Mutating a minibinder against ribonuclease P protein component 4

The target was ribonuclease P protein component 4 from Candidatus Woesearchaeota: MLNKFKVRKEKLKKQARIDISNFMKLAKESFKDDKAKSNRCVRKARRLAMKHNIRLNSSIKKRFCKHCYSYLVPSENLRIRTREGKLVYYCLDCKKYMRFPIKKII

The starting design was a 90-residue minibinder: QSEAEEIAEILKEMGKNPEALAREIKEDKEEGGSKESEILFMLAGMAGSSEEATIQTFRDKGYSDEEIQEILSMIENSPELQDLLKLAQQ

Here is the predicted structure of the unmutated complex.
Amino acid sequence: MLNKFKVRKEKLKKQARIDISNFMKLAKESFKDDKAKSNRCVRKARRLAMKHNIRLNSSIKKRFCKHCYSYLVPSENLRIRTREGKLVYYCLDCKKYMRFPIKKII
Amino acid sequence: QSEAEEIAEILKEMGKNPEALAREIKEDKEEGGSKESEILFMLAGMAGSSEEATIQTFRDKGYSDEEIQEILSMIENSPELQDLLKLAQQ
């Protein structure tokens, strides 16, 4: 039988993961028409993850700048390269880099 | 979600804007370029349009036919890159 407090904590985390996903969808949808709203949605998703000790997955981490929290869209505010087995993101909003290893493919 | 699926999503997104992709191809070449980035751009173009249109974009941005053939040969000789392209075209 599961601990009652453990079940409640997992329900709160499950809801938080749904809310994080929804904020990231809203950030995408609002990017072109309201960039400030887009960036606020990213920050809300990040705050929610911190509050509930949720580690954001790689896909979500690649969708925003870790330095300025802009939502990232290729060709708009994001420049992408591959170099020496790494995916290299350049945020045009803050002019800073993020690098992600690519283990198998390119 | 696997790494291949994540990269395929990136390729799809890059391929949706052919004019922006063309600018990225030229800027990378001006910076000295890398084969890895050239493969990334070729795959993105193929995912968003066609191989022929993407080849023409590389030509228009200063790539020789020999350089383009080298990029295509690297993709053709890699089952992993062929699988990645198929994922990006879904």

On the target, the site included a strand carrying R79, R81, T82 and R83, a helical patch around K62 and R63, the loop at P74, and a tail ending in I105 and I106. The starting binder met the basic residues with acidic side chains and the tail with hydrophobic ones.

All structures and binding effects here were computed, and none were measured. Each variant was made by mutating the best binder so far, called the template.

1. Changing N to P at position 17, E to A at position 24 and L to I at position 81 gave far worse predicted binding than the template. The variant could not be placed reliably on the target. Alanine cannot make the salt bridge from binder E24 to target R81, but any of the mutations could have been responsible.

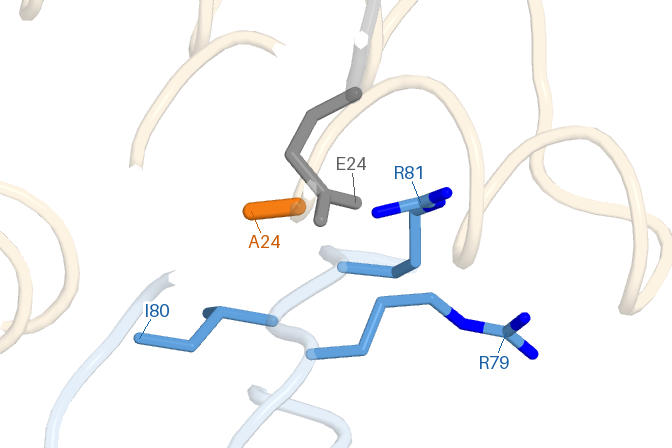
E to A at position 24, overlaid on the template's pose near target R79 and R81, with the old side chain gray, the new one orange and target residues blue. Dashes in these pictures mark polar contacts in a single prediction; the text follows the consensus of the predictions, so the two can differ.

2. After E to R at position 36, S to A at position 37 and L to I at position 81, the binder was expected to bind far more loosely. Its position became uncertain. Binder E36 and S37 had held target T82 from helix 3, so losing a hydroxyl and adding positive charge beside a basic strand were both plausible costs.

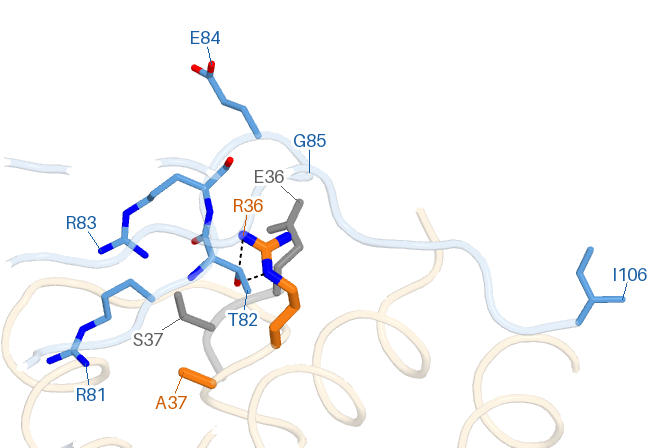
E to R at position 36 and S to A at position 37, near target T82 and R83.

3. The variant with E to D at position 24, L to F at position 40 and L to A at position 81 was predicted to be a better binder, and became the template. D24 kept the bridge to target R81. Where leucine had reached only target T82, F40 also lay against I80 and L87, suggesting that the ring filled a hydrophobic patch. Binder A81 only grazed target I105, which binder E80 now leaned on. No mutation was tested separately.

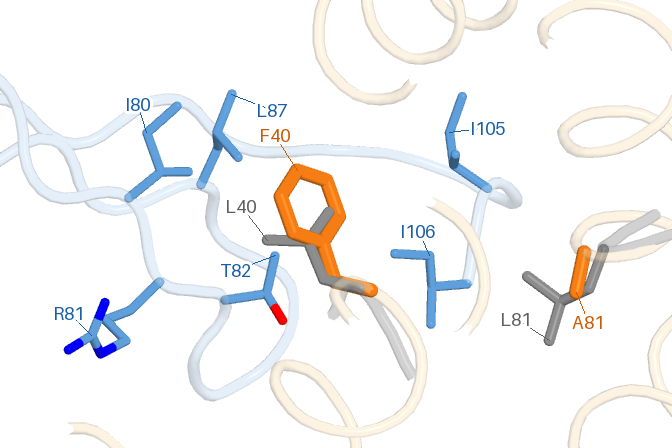
L to F at position 40 and L to A at position 81, with target I80, T82, L87 and I105.

4. With E to Y introduced at position 31, predicted affinity held about steady, and the template was kept. This helix 2 glutamate had bridged to target R79, R81 and R83, while tyrosine made no lasting contact. New contacts elsewhere, including binder F40 against target R81, may have compensated.

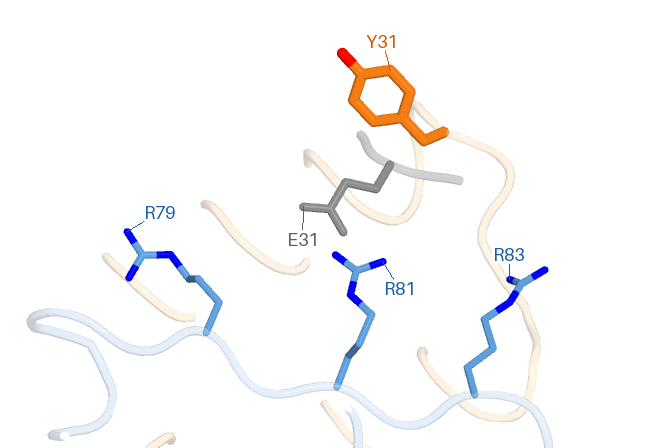
E to Y at position 31, beside target R79, R81 and R83.

5. Together, E to D at position 13, E to N at position 27 and S to V at position 34 weakened predicted binding. The shorter D13 kept its bridge to target R63 but no longer reached P74. N27 lost the bridge to target R81, and V34, lacking a hydroxyl, lost the loop's hydrogen bonds to target T82 and R83. Any of these losses could have mattered.

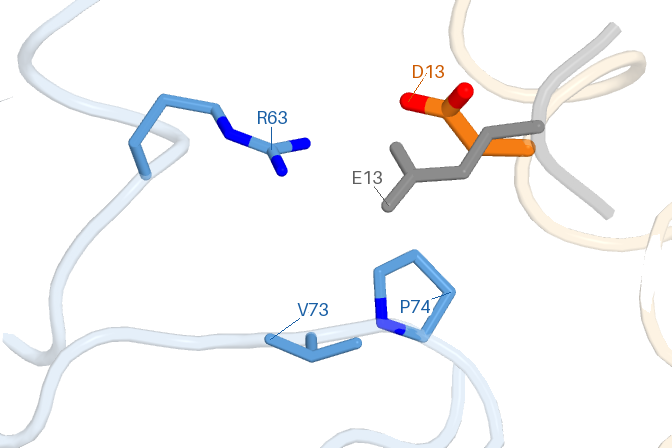
E to D at position 13, with target R63 and P74.

6. Against the template, S to D at position 37, F to M at position 41 and A to Y at position 81 came out far weaker in the prediction. D37 gained a bridge to target R83, but binder D28 and E31 lost theirs, as though the acids competed. M41 only brushed target R81, which phenylalanine had rested against, and binder Y81 met target I106.

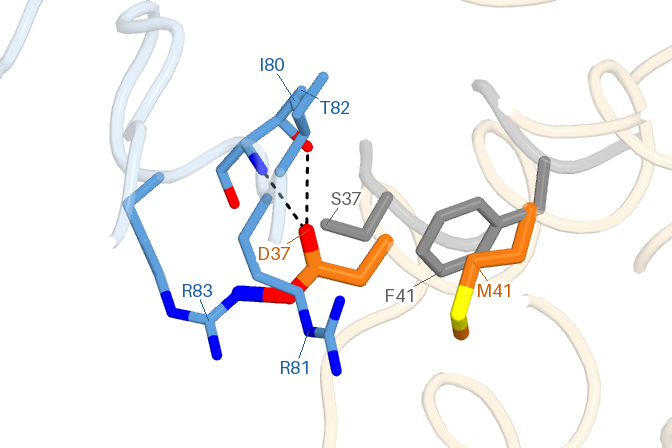
S to D at position 37 and F to M at position 41, near target R81 and R83.

7. Mutating I to E at position 10, D to W at position 24 and G to Y at position 33 made predicted binding far worse. E10 bridged to target R63 and hydrogen bonded to Y89, but binder E13 lost its own bridge to R63. W24 traded the bridge to target R81 for contact with R79, and Y33 found no partner. Placing a charge where isoleucine had skirted hydrophobic target I80 and L87 may also have hurt.

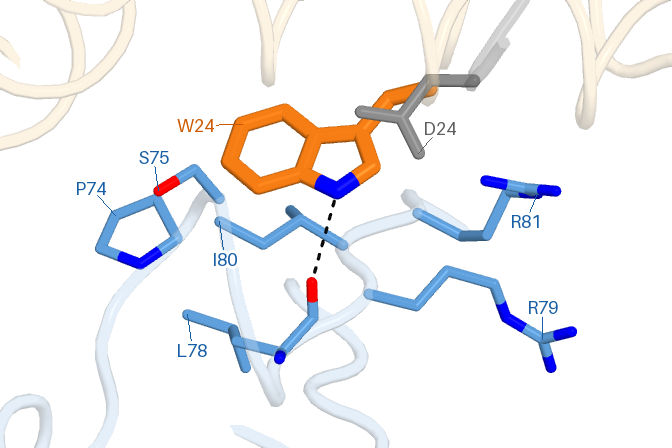
D to W at position 24, near target R79 and R81.

8. After E to Y at position 31, E to H at position 36 and F to E at position 41, the binder was predicted to bind far more loosely. No dependable binding arrangement emerged. Y31 alone had been tolerated, which cast suspicion on the helix 3 mutations, where E36 had held target T82 and F41 had covered R81.

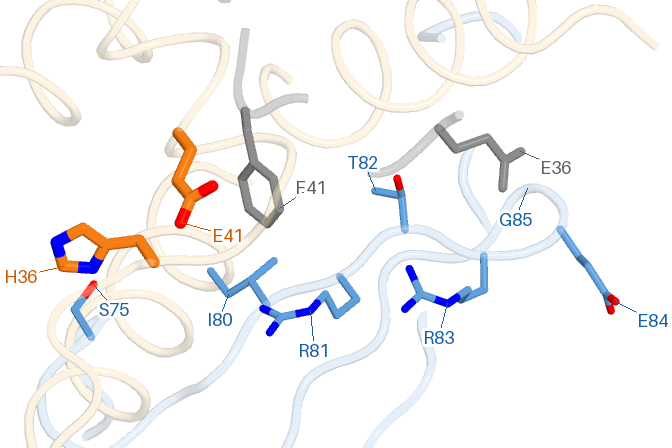
E to H at position 36 and F to E at position 41, overlaid on the template's pose near target R81 and T82.

9. The variant with S to M at position 37 was predicted to bind about as well as the template, which stayed in place. Methionine gave up serine's hydrogen bonds to target T82 and R83 and lay against R81 and T82. Nonpolar contact apparently could stand in for the hydroxyl.

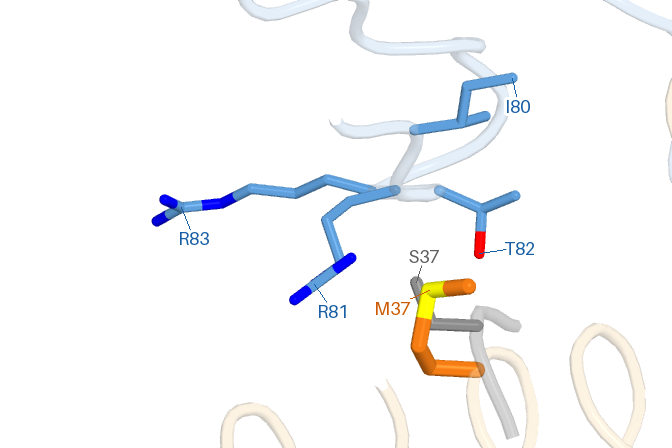
S to M at position 37, with target R81, T82 and R83.

10. With E to R introduced alone at position 36, predicted affinity fell. Arginine touched target T82 and I102, but the hydrogen bonds to target T82, E84 and G85 disappeared, and binder E3 let go of the tail. A long, positive side chain seemed a poor fit at this edge of the strand.

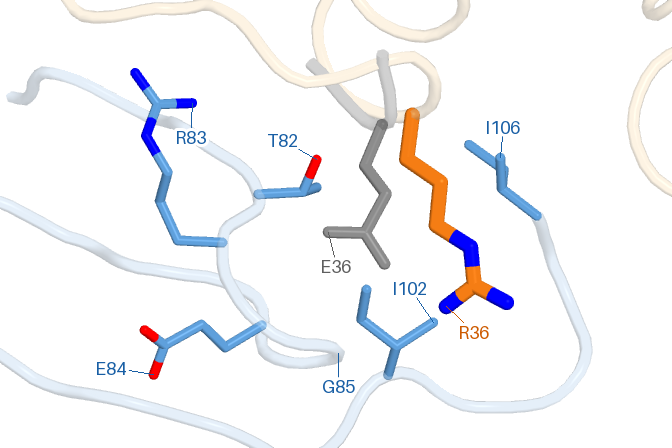
E to R at position 36, with target T82, E84, G85 and I102.

11. Trimming I to A at position 39 strengthened predicted binding, and this became the template. Alanine still touched target I106, binder S78 joined it there, and binder A81 formed a backbone-to-backbone hydrogen bond with target I105. The smaller helix 3 side chain probably let the tail settle closer, outweighing the loosened hold of binder E36 on target T82.

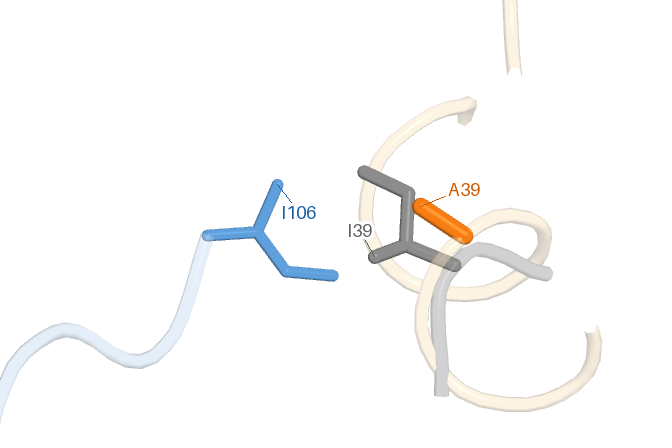
I to A at position 39, beside target I106.

12. Compared with the template, D to Q at position 28, E to N at position 36 and E to S at position 66 gave weaker predicted binding. Q28 exchanged a bridge to target R83 for a hydrogen bond to R81, while N36 restored a backbone bond to target T82. Binder D24 and E31 lost bridges to the strand. Position 66, in helix 5, had no regular target contact either way.

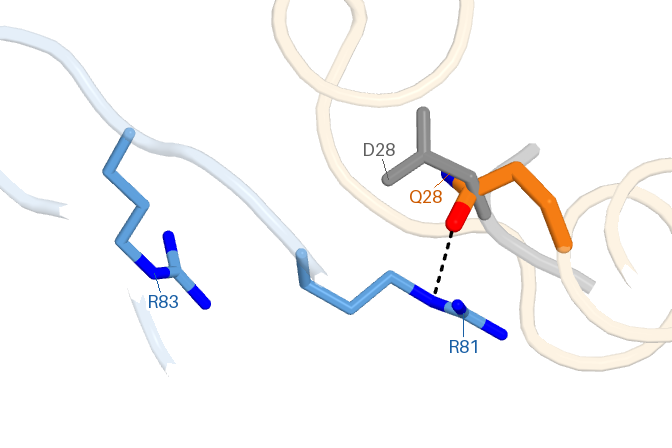
D to Q at position 28, with target R81 and R83.

13. Changing F to H at position 40, F to M at position 41 and L to E at position 43 left predicted binding far worse. The variant had no trustworthy placement. These helix 3 residues had covered target I80, R81, T82, L87, I105 and I106, and making that face more polar probably undermined it.

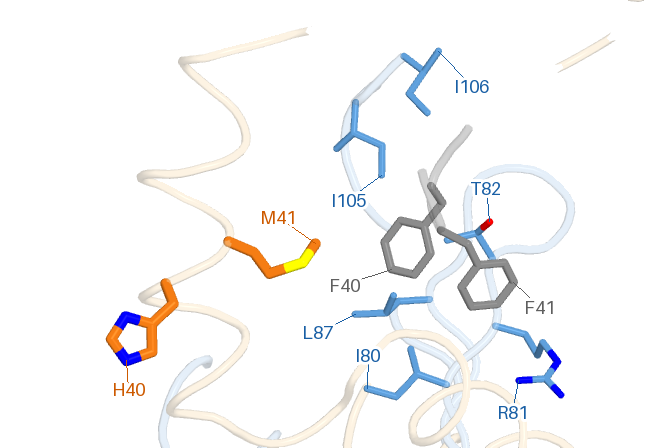
F to H at position 40 and F to M at position 41, overlaid on the template's pose near target I80, R81 and L87.

14. After A to G at position 20, D to Q at position 28 and E to N at position 36, the binder was predicted to bind more tightly, and became the template. Q28 again hydrogen bonded to target R81, and N36 held T82 while resting on R83. G20, like alanine, only skimmed target S75, but nearby binder N17 and R23 now engaged target E76. Glycine may have let helix 2 approach that loop. Since variant 12 shared Q28 and N36, the difference lay in gaining G20, keeping E66, or both.

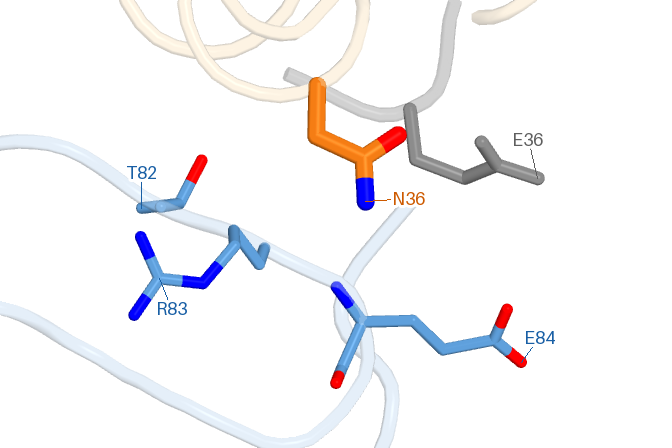
E to N at position 36, with target T82 and R83.

15. The variant with Q to D at position 28, N to D at position 36 and A to Y at position 81 was predicted to be a far worse binder, even though D28 bridged to target R81 and R83 and D36 still held T82. Binder Y81 lost the backbone bond to target I105, and binder A39 and F40 lost contact with the tail. The bulky ring may have displaced it.

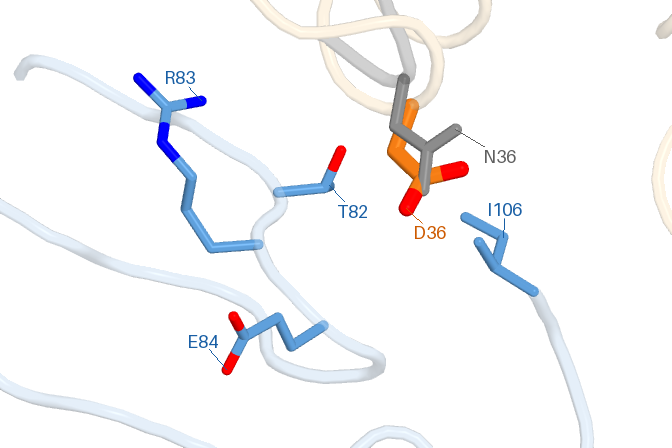
N to D at position 36, with target T82 and I106.

16. With E to N introduced at position 31, predicted affinity fell. The shorter, neutral side chain lost the bridges to target R79 and R81. Tyrosine had also given up the bridges, at no clear cost on an earlier template, so charge alone did not explain this result.

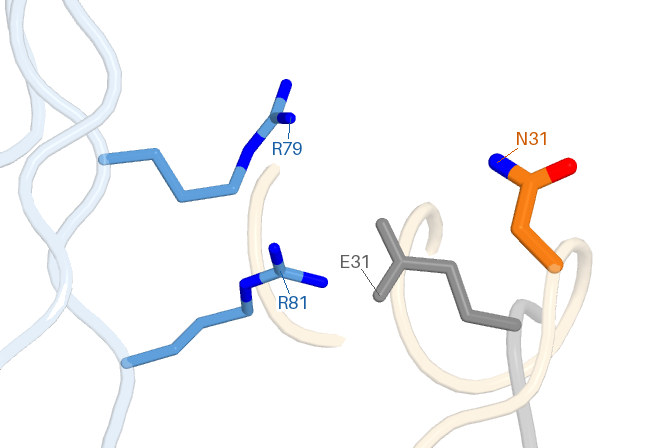
E to N at position 31, beside target R79 and R81.

17. Together, E to W at position 13, F to N at position 40 and S to D at position 78 greatly weakened predicted binding. Where the variant sat was unclear. The mutations removed the acid facing target R63 and the ring over target I80, and put a charge beside target I106, all plausible liabilities.

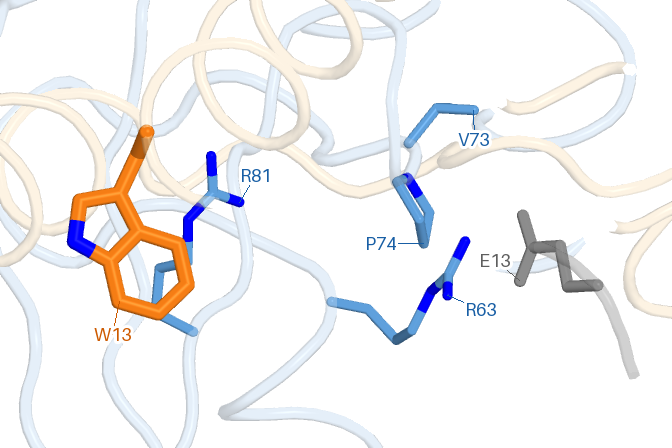
E to W at position 13, overlaid on the template's pose near target R63 and P74.

18. Against the template, N to I at position 36 came out far weaker in the prediction. Isoleucine barely reached target T82 and I106, and both the backbone bond to T82 and the contact with R83 were gone. Its branched side chain may have kept the binder's backbone from approaching the strand.

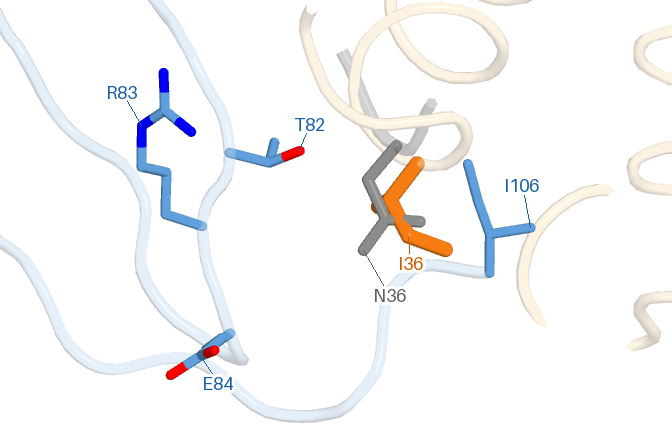
N to I at position 36, with target T82, R83 and I106.

19. Mutating N to E at position 17, L to E at position 21 and A to Y at position 81 made predicted binding far worse. No convincing complex was obtained. Binder N17 had hydrogen bonded to target E76, which the new acids could repel, and tyrosine again may have crowded the tail.

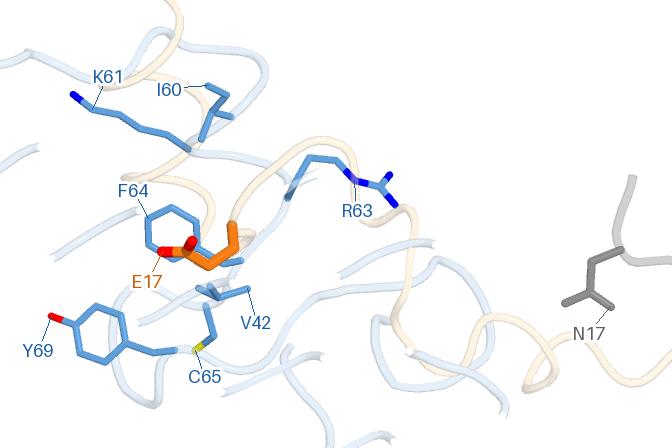
N to E at position 17, overlaid on the template's pose, with target residues including I60, K61, R63 and F64.

Variant 14 was the best design, with a confidently modelled interface and far better predicted binding than the start. It carried G20, D24, Q28, N36, A39, F40 and A81: QSEAEEIAEILKEMGKNPEGLARDIKEQKEEGGSKNSEAFFMLAGMAGSSEEATIQTFRDKGYSDEEIQEILSMIENSPEAQDLLKLAQQ

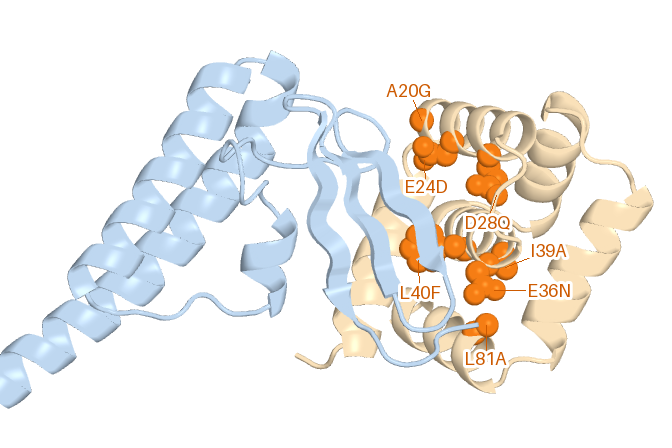
The final complex, with the target pale blue, the binder pale orange and side chains that differ from the start as orange spheres.

The predictions favored a hydrophobic helix 3 with room for the target's tail. That meant phenylalanines at binder positions 40 and 41 against target I80, T82 and R81, leucine at 43 against I106, and alanines at 39 and 81 beside I106 and I105. Only the alanine at 39 was shown to help by itself. Every variant with tyrosine at 81 or a polar residue at 40 fared far worse, though always alongside other mutations.

Around that core, the predictions favored polar partners: binder E6 and E13 for target K62 and R63, E27, Q28 and E31 for the arginine-rich strand, and N17 and R23 for target E76, with glycine nearby at 20. Position 36 did best with asparagine, its backbone bonded to target T82, while position 37 accepted serine or methionine. The choices to avoid were arginine or isoleucine at 36, asparagine at 31, and probably extra acids competing for arginines that already had partners.